A binder for this site on the DUF6894 domain-containing protein from Hyphomicrobiales faced a surface of mixed chemistry. Nonpolar side chains from helix, strand and loop lay among carboxylates and arginines. Covering nonpolar surface is generally favorable, but stripping water from a nearby charge is costly unless a partner takes its place.

The target sequence was: MPRYFVDTDDGTTSVVDREGFEFADPGAARNAAIRALRDMAADSLPDGTSRTFRVAVRANARTLLYSATLIFEGHWEKGLPGAGN

The starting binder was a nanobody (VHH) of 124 residues: QVQLVESGGSLVQPGGSLRLSCAASGRTSKLKVVGWFRQAPGKEREFVAAIFLSLDAANYADSAKGRFTLSRDNTKNTVYLQMNSLKPDDTAVYYCAAKVSFGTYYGEEDFDYWGQGTQVTVSS

The two are predicted to dock like this:
Amino acid sequence: MPRYFVDTDDGTTSVVDREGFEFADPGAARNAAIRALRDMAADSLPDGTSRTFRVAVRANARTLLYSATLIFEGHWEKGLPGAGN
Amino acid sequence: QVQLVESGGSLVQPGGSLRLSCAASGRTSKLKVVGWFRQAPGKEREFVAAIFLSLDAANYADSAKGRFTLSRDNTKNTVYLQMNSLKPDDTAVYYCAAKVSFGTYYGEEDFDYWGQGTQVTVSS
Repeated sequence: MPRYFVDTDDGTTSVVDREGFEFADPGAARNAAIRALRDMAADSLPDGTSRTFRVAVRANARTLLYSATLIFEGHWEKGLPGAGN
Repeated sequence: QVQLVESGGSLVQPGGSLRLSCAASGRTSKLKVVGWFRQAPGKEREFVAAIFLSLDAANYADSAKGRFTLSRDNTKNTVYLQMNSLKPDDTAVYYCAAKVSFGTYYGEEDFDYWGQGTQVTVSS
């Protein structure tokens, strides 16, 4: 089976995949990366702060096949906490 | 705070099969990687295999490729190591280990949690 490399960034920690994983095709690798993206967001979002999550699928060190970004932005409205002191 | 408990180690004959289990409990939602190491008498502990939970994908040491398969049961927080075509050289204490970071480094120092180990003995 072909080997693909899945990088992750949960907004505080970025991880480069140096060993890779075997997947049947690039679509299978993409689907796995999207699951990792979802799980990173589930781990982090309860604190309510703005956060950006990223994943990337590479065929090798230099070939990017797929990337995805999930952006959370939260704001208090009209003079509530976080609007200023 | 995660606890890992291995089970399934036993005595088997060469060519036999065995399935090890690693049950995780506690704050398991943070776990990203669950893996297996082994330590034979008089040897250093060595990497066997690891599964990346979100990817549902595994990497194997060369000595395990083609003979060992990782799988998991999400409903039980359990990872399985299916070991086929066992050889006397596979005799060791097998340890489950887990880490909270994504990473493809498989040194002992890269894993955050460790089980107590389960003995596998392959003898004629």

None of these binders was made or assayed, so every structure and binding effect is a computed prediction. Residues are numbered sequentially along each chain, not by an antibody scheme, and CDR1 to CDR3 are the binder's recognition loops. A script chose the substitutions, and each design was built on and compared with the best so far, called the reference. The first reference was the starting nanobody, which could not be placed reliably on the target.

The first design carried A57->V in CDR2, where the alanine had no assignable partner. What A57->V did was reduce predicted binding. Valine adds bulk close to the backbone, but the complex remained too uncertain to show whether that mattered.

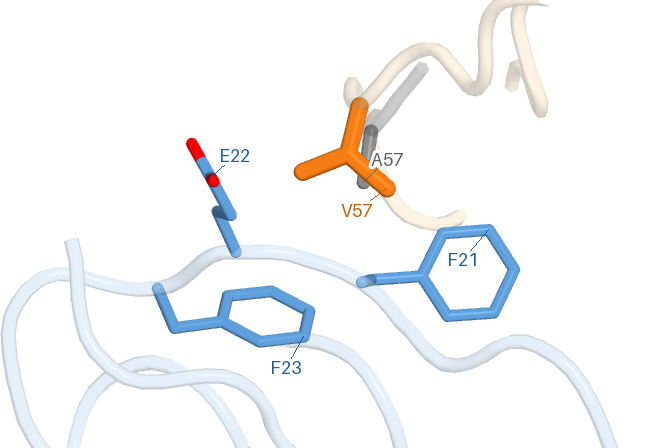
A57->V is shown with target F21, E22 and F23, with the old side chain gray, the new one orange and target residues blue. The close-ups each come from a single predicted structure, whose polar contacts are dashed; a bond that most other predictions lack is treated as absent in the text.

The second design, F52->L + N59->W, exchanged an aromatic ring for an aliphatic group and a small amide for an indole, at CDR2 positions whose contacts were unknown. This variant was predicted to bind the target worse. No dependable arrangement emerged, and the two effects could not be separated.

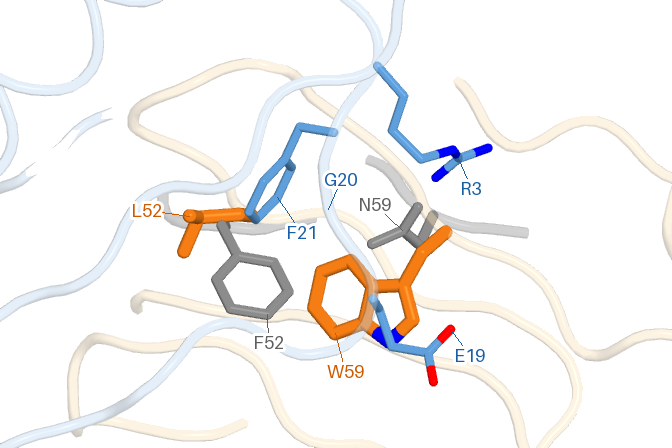
F52->L + N59->W is shown with target R3, E19, G20 and F21.

L55->V + T104->N shortened a leucine in CDR2 and replaced a threonine in CDR3 with an amide. Neither original residue had a defined partner. By the prediction, the pair likely disfavored complex formation. The binder's position stayed unresolved, leaving no contacts to explain the loss.

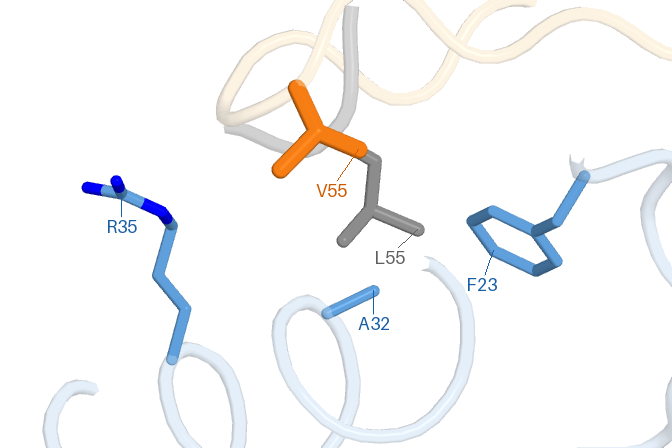
L55->V is shown with target F23, A32 and R35, with the old binder laid onto the new pose.

L55->V was then made alone on the starting sequence. For the binder in complex with the target, it was a predicted affinity-reducing change. The valine was thus unfavorable even without T104->N, perhaps through its shorter nonpolar reach, though no reliable geometry supported that inference.

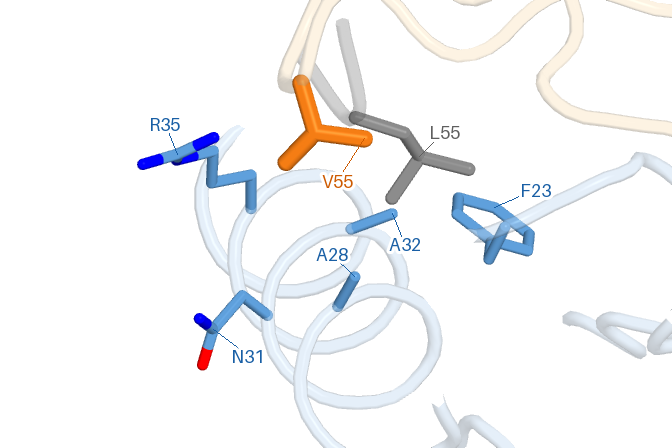
L55->V is shown with target F23, A28, N31, A32 and R35, with the old binder superimposed on the new pose.

F102->Q put a polar amide in place of a CDR3 phenyl ring whose surroundings were undetermined. What it did was weaken computed binding. Lost hydrophobic surface was a plausible cause, but this complex was also poorly defined.

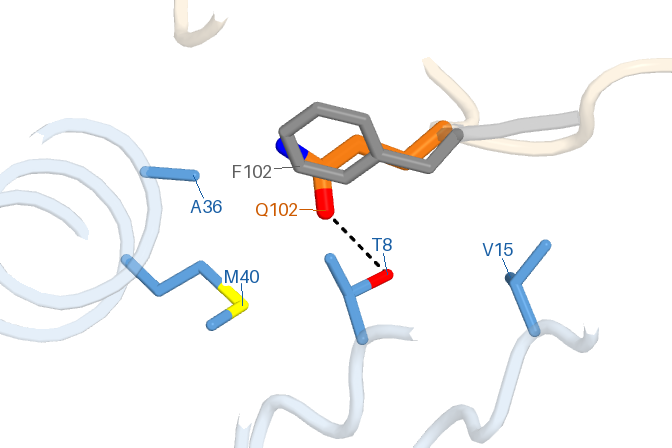
F102->Q is shown with target T8, V15, A36 and M40.

L55->P replaced the CDR2 leucine, still without known contacts, with a cyclic residue. This variant was expected to bind the target less well. Proline restricts the backbone and, like valine, reaches less far than leucine, although the uncertain model could confirm neither as the cause.

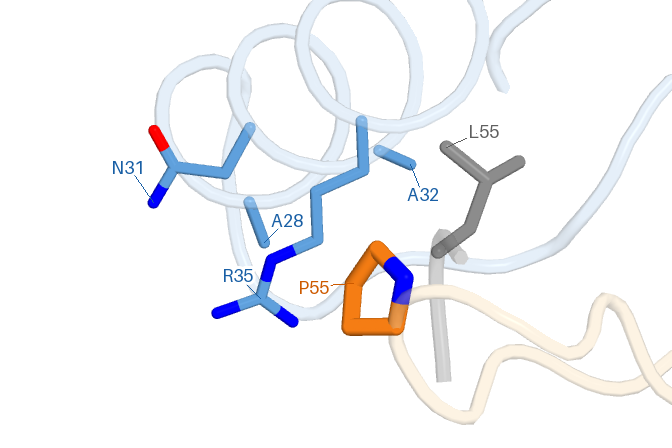
L55->P is shown with target A28, N31, A32 and R35, with the old binder overlaid on the new pose.

F52->I + A58->L removed a ring and enlarged an alanine in CDR2, neither with an established partner. In the calculation, the combination likely disfavored complex formation. It yielded no trustworthy placement, and neither substitution could be blamed individually.

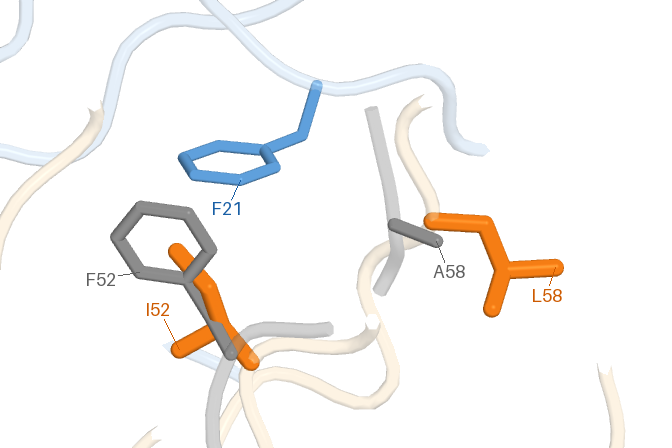
F52->I + A58->L is shown with target F21.

A57->T introduced a branched, hydroxyl-bearing side chain at the unplaced CDR2 alanine. For the modelled complex, this was an affinity-reducing change, and contacts again could not be assigned. Since valine had also lost ground, the position may have preferred a small, unbranched residue.

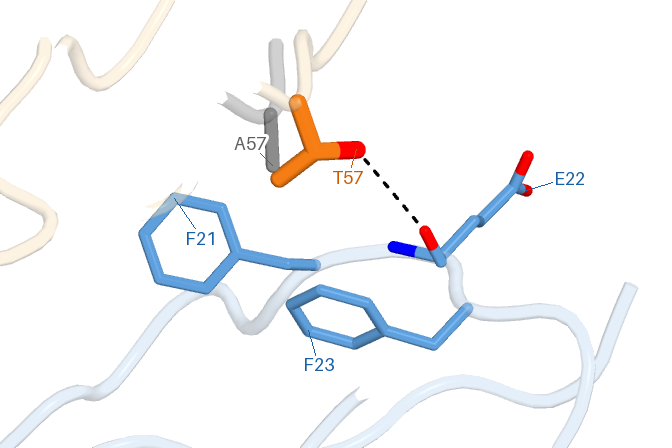
A57->T is shown with target F21, E22 and F23.

N59->T exchanged a CDR2 amide of unknown contacts for a shorter polar group. What the exchange did was lower predicted binding. Threonine cannot reproduce the hydrogen-bonding geometry of asparagine, but the structure was too doubtful to identify a lost bond.

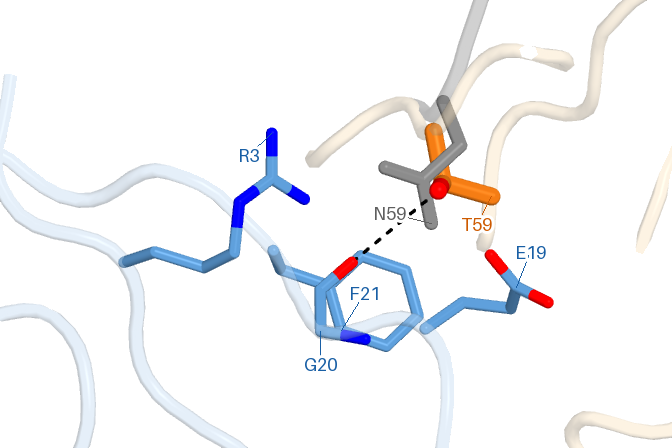
N59->T is shown with target R3, E19, G20 and F21.

D56->E lengthened a CDR2 acid, likewise without a defined partner, by one methylene group. This variant was predicted to bind the target far better, and it became the reference. The binder now took up a credible position, with E56 lying against target R35 and forming a salt bridge to it. Because the charge was unchanged, the gain probably came from reach and flexibility, which let the carboxylate meet the guanidinium group on the target helix.

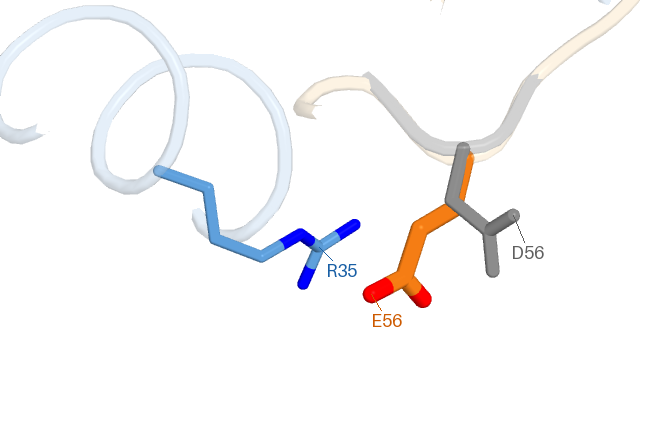
D56->E is shown with target R35.

With E56 in place, S101->G removed a CDR3 side chain that made no persistent contact with the target. As modelled, it likely disfavored complex formation, and serine was kept. Glycine made no lasting contact either, although binder S54 came to rest on target A36. The contacts did not explain the loss; a more flexible loop may have been costlier to order.

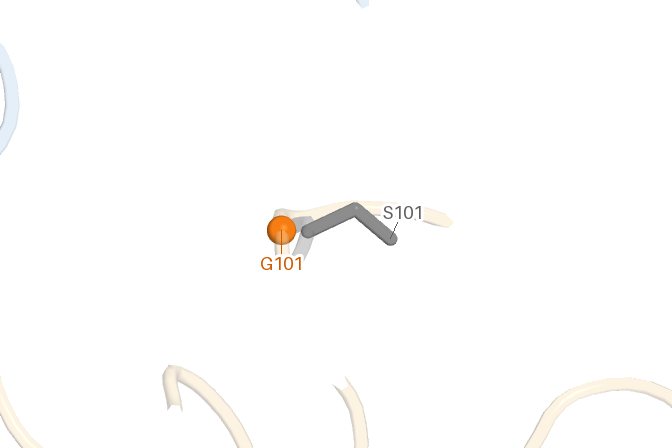
S101->G is shown, with no target residue near enough to be drawn.

F52->T placed a small polar residue where the CDR2 phenylalanine had rested against target F21. For the binder in complex with the target, it was a predicted affinity-enhancing change and was carried forward. T52 still met F21, while binder S54 gained contact with target A36, binder L55 reached target V6, and binder T104 formed a hydrogen bond to target D17. In this setting, the smaller residue may have let the surrounding loops settle closer.

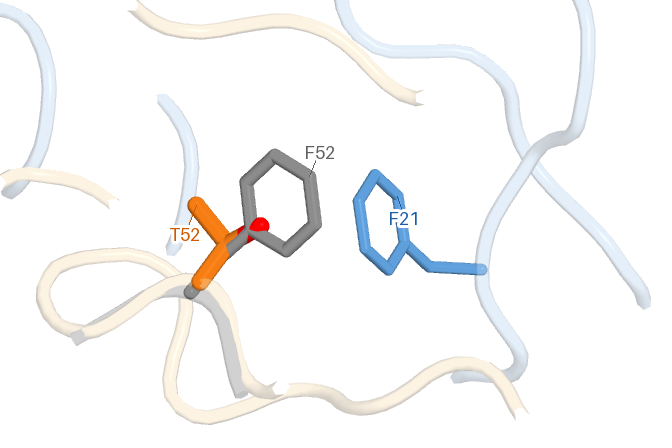
F52->T is shown with target F21.

S29->P + F102->L altered two loops. S29 in CDR1 had only grazed target D39 and D43, whereas F102 in CDR3 had lain against target T8, A36 and M40. What the pair did was sharply reduce predicted binding, and it was discarded.

P29 held no stable contact, and L102 touched target T8 and V15, away from the helix. Binder K32 lost its packing against target D39, and target R35 lost both its backbone hydrogen bond with binder S54 and its salt bridge with binder E56. Binder N59 gained a hydrogen bond to target R3 and binder Y106 met target E19, but binder K65 approached the like charge of R3. The binder seemed to have shifted away from the helix, a movement either substitution might have caused.

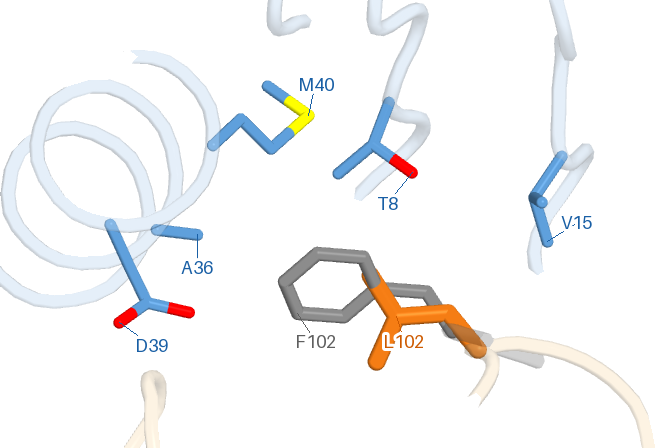
F102->L is shown with target T8, V15, A36, D39 and M40.

E56->L put a hydrocarbon in place of the glutamate that had packed and paired with target R35. This variant was computed to bind the target far worse, so glutamate stayed. Leucine still lay against R35 but could form no salt bridge, and binder K32 lost both its packing and its salt bridge with target D39. Nonpolar contact with the arginine was apparently no replacement for a complementary charge.

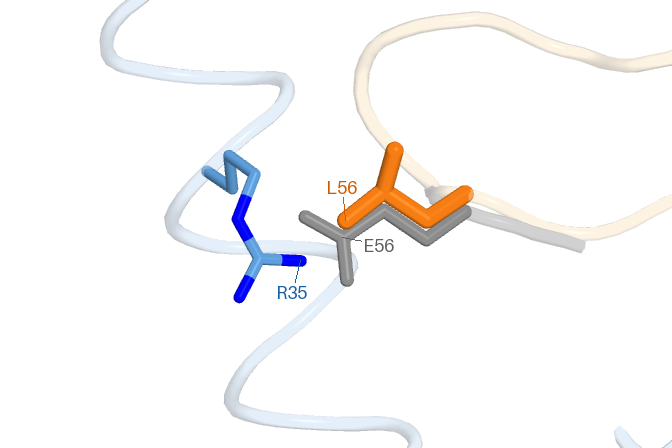
E56->L is shown with target R35.

K30->R + Y105->D changed a CDR1 lysine that had brushed target D43 and a CDR3 tyrosine with no sustained target contact. According to the prediction, the pair likely favored complex formation, and both substitutions entered the reference. R30 remained at the fringe of D43, and D105 made glancing contact with target R18. Each lay near an opposite charge, so longer-range attraction may have helped, but such faint contacts neither explained the gain nor apportioned it.

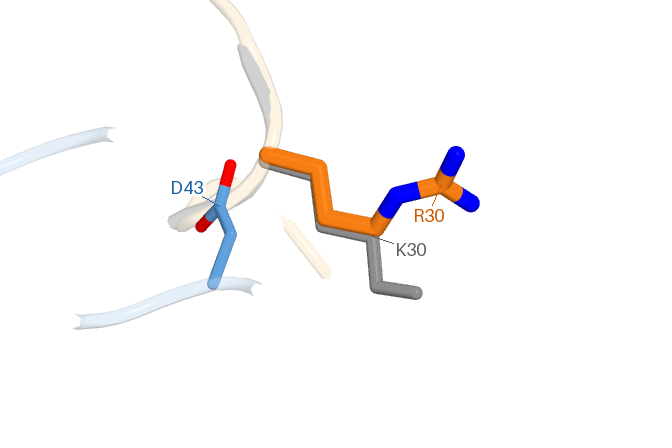
K30->R is shown with target D43.

T52->F + L55->Y restored one aromatic ring to CDR2 and added another. T52 had contacted target F21, while L55 had lain against target V6, F21 and A32 and made a backbone hydrogen bond with target R35. For the modelled complex, this was an affinity-enhancing change, and the design became the reference.

F52 met target F21, and Y55 kept the leucine's nonpolar partners and extended to target A36, though without the backbone bond. Binder N59 and Y106 gained hydrogen bonds to target E19. At target D39, binder S54 traded packing for a hydrogen bond, and binder K32 lost its packing and salt bridge. Tyrosine may have filled the space between strand and helix more completely. Threonine had earlier outperformed phenylalanine at position 52, which pointed the same way, but Y55 was never introduced alone and the rings may have cooperated.

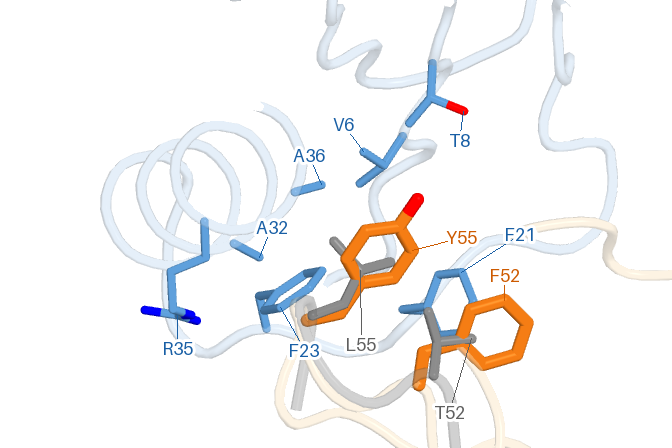
T52->F + L55->Y is shown with target V6, T8, F21, F23, A32, R35 and A36.

Y55->L + E56->D returned two CDR2 positions to their starting residues. Y55 had covered target V6, F21, A32 and A36, and E56 had paired with target R35. What the reversion did was greatly reduce predicted binding, and it was not retained.

L55 recovered its backbone bond but fell short of A36, and D56 scarcely reached R35. Binder S54 lost its packing against R35, and binder N59 lost its hold on target E19. Renewed pairing of binder K32 with target D39, and contact between binder T104 and target D17, did not compensate. The missing salt bridge at position 56 was probably a major cause, in keeping with the single substitutions there, although removing the tyrosine may have contributed.

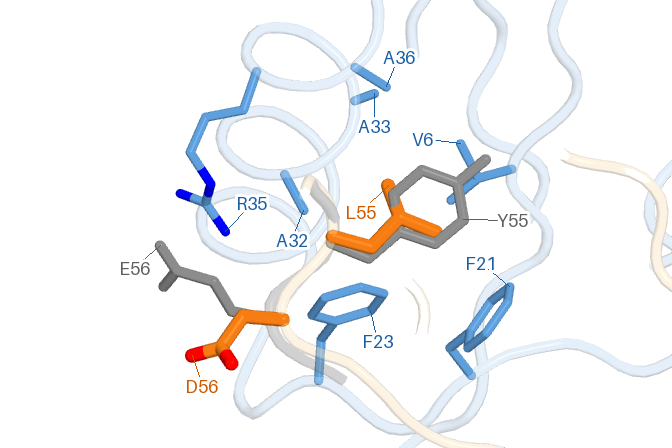
Y55->L + E56->D is shown with target V6, F21, F23, A32, A33, R35 and A36.

S29->P + K32->G changed CDR1, where S29 had lightly touched target D43 and binder K32 had formed a salt bridge with it. By the prediction, the pair likely disfavored complex formation to a large degree, and the reference stood. Neither new residue kept a steady hold on the target. Loss of the ion pair was a reasonable explanation, but S29->P had now appeared in two large losses without being examined alone, so a distorted loop was also possible.

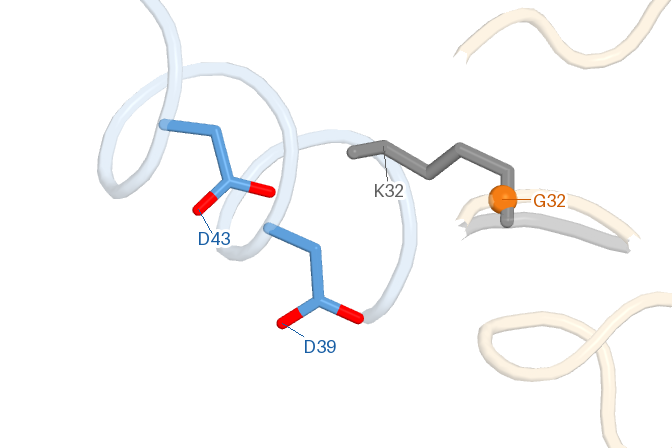
K32->G is shown with target D39 and D43.

The best design overall carried K30->R + L55->Y + D56->E + Y105->D. It was predicted to bind far better than the starting nanobody, through a confidently modelled interface.

Its sequence was: QVQLVESGGSLVQPGGSLRLSCAASGRTSRLKVVGWFRQAPGKEREFVAAIFLSYEAANYADSAKGRFTLSRDNTKNTVYLQMNSLKPDDTAVYYCAAKVSFGTDYGEEDFDYWGQGTQVTVSS

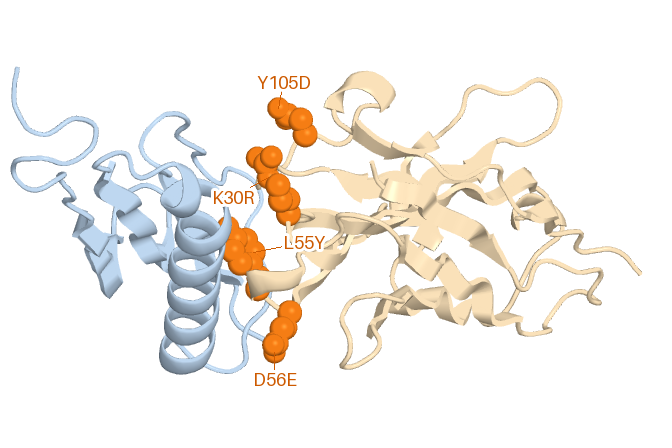
The whole final complex is shown, with the target pale blue, the binder pale orange and the side chains that differ from the start as orange spheres.

Against this target, the predictions favored an interface centered on CDR2. The clearest preference was for glutamate at binder position 56, an acid long enough to pair with target R35. Beside it, the favored design had tyrosine at position 55 over the nonpolar patch of target V6, F21, A32 and A36, and a small alanine at 57 against target F21 and F23. Position 52 met target F21 as either threonine or phenylalanine, and binder F102 extended the nonpolar cover to target T8, A36 and M40.

Around this core, the predictions favored donors and cations facing the target's acids: binder S54 for target D39, binder N59 and Y106 for target E19, and binder R30 and K32 for target D43. They disfavored shortening or neutralizing the acid at 56, valine or proline at 55, branching at 57, threonine at 59, glycine at 101 and glutamine at 102, although several of these judgments came from uncertain complexes. Proline at 29, glycine at 32 and leucine at 102 also warranted caution, on the evidence of paired substitutions only.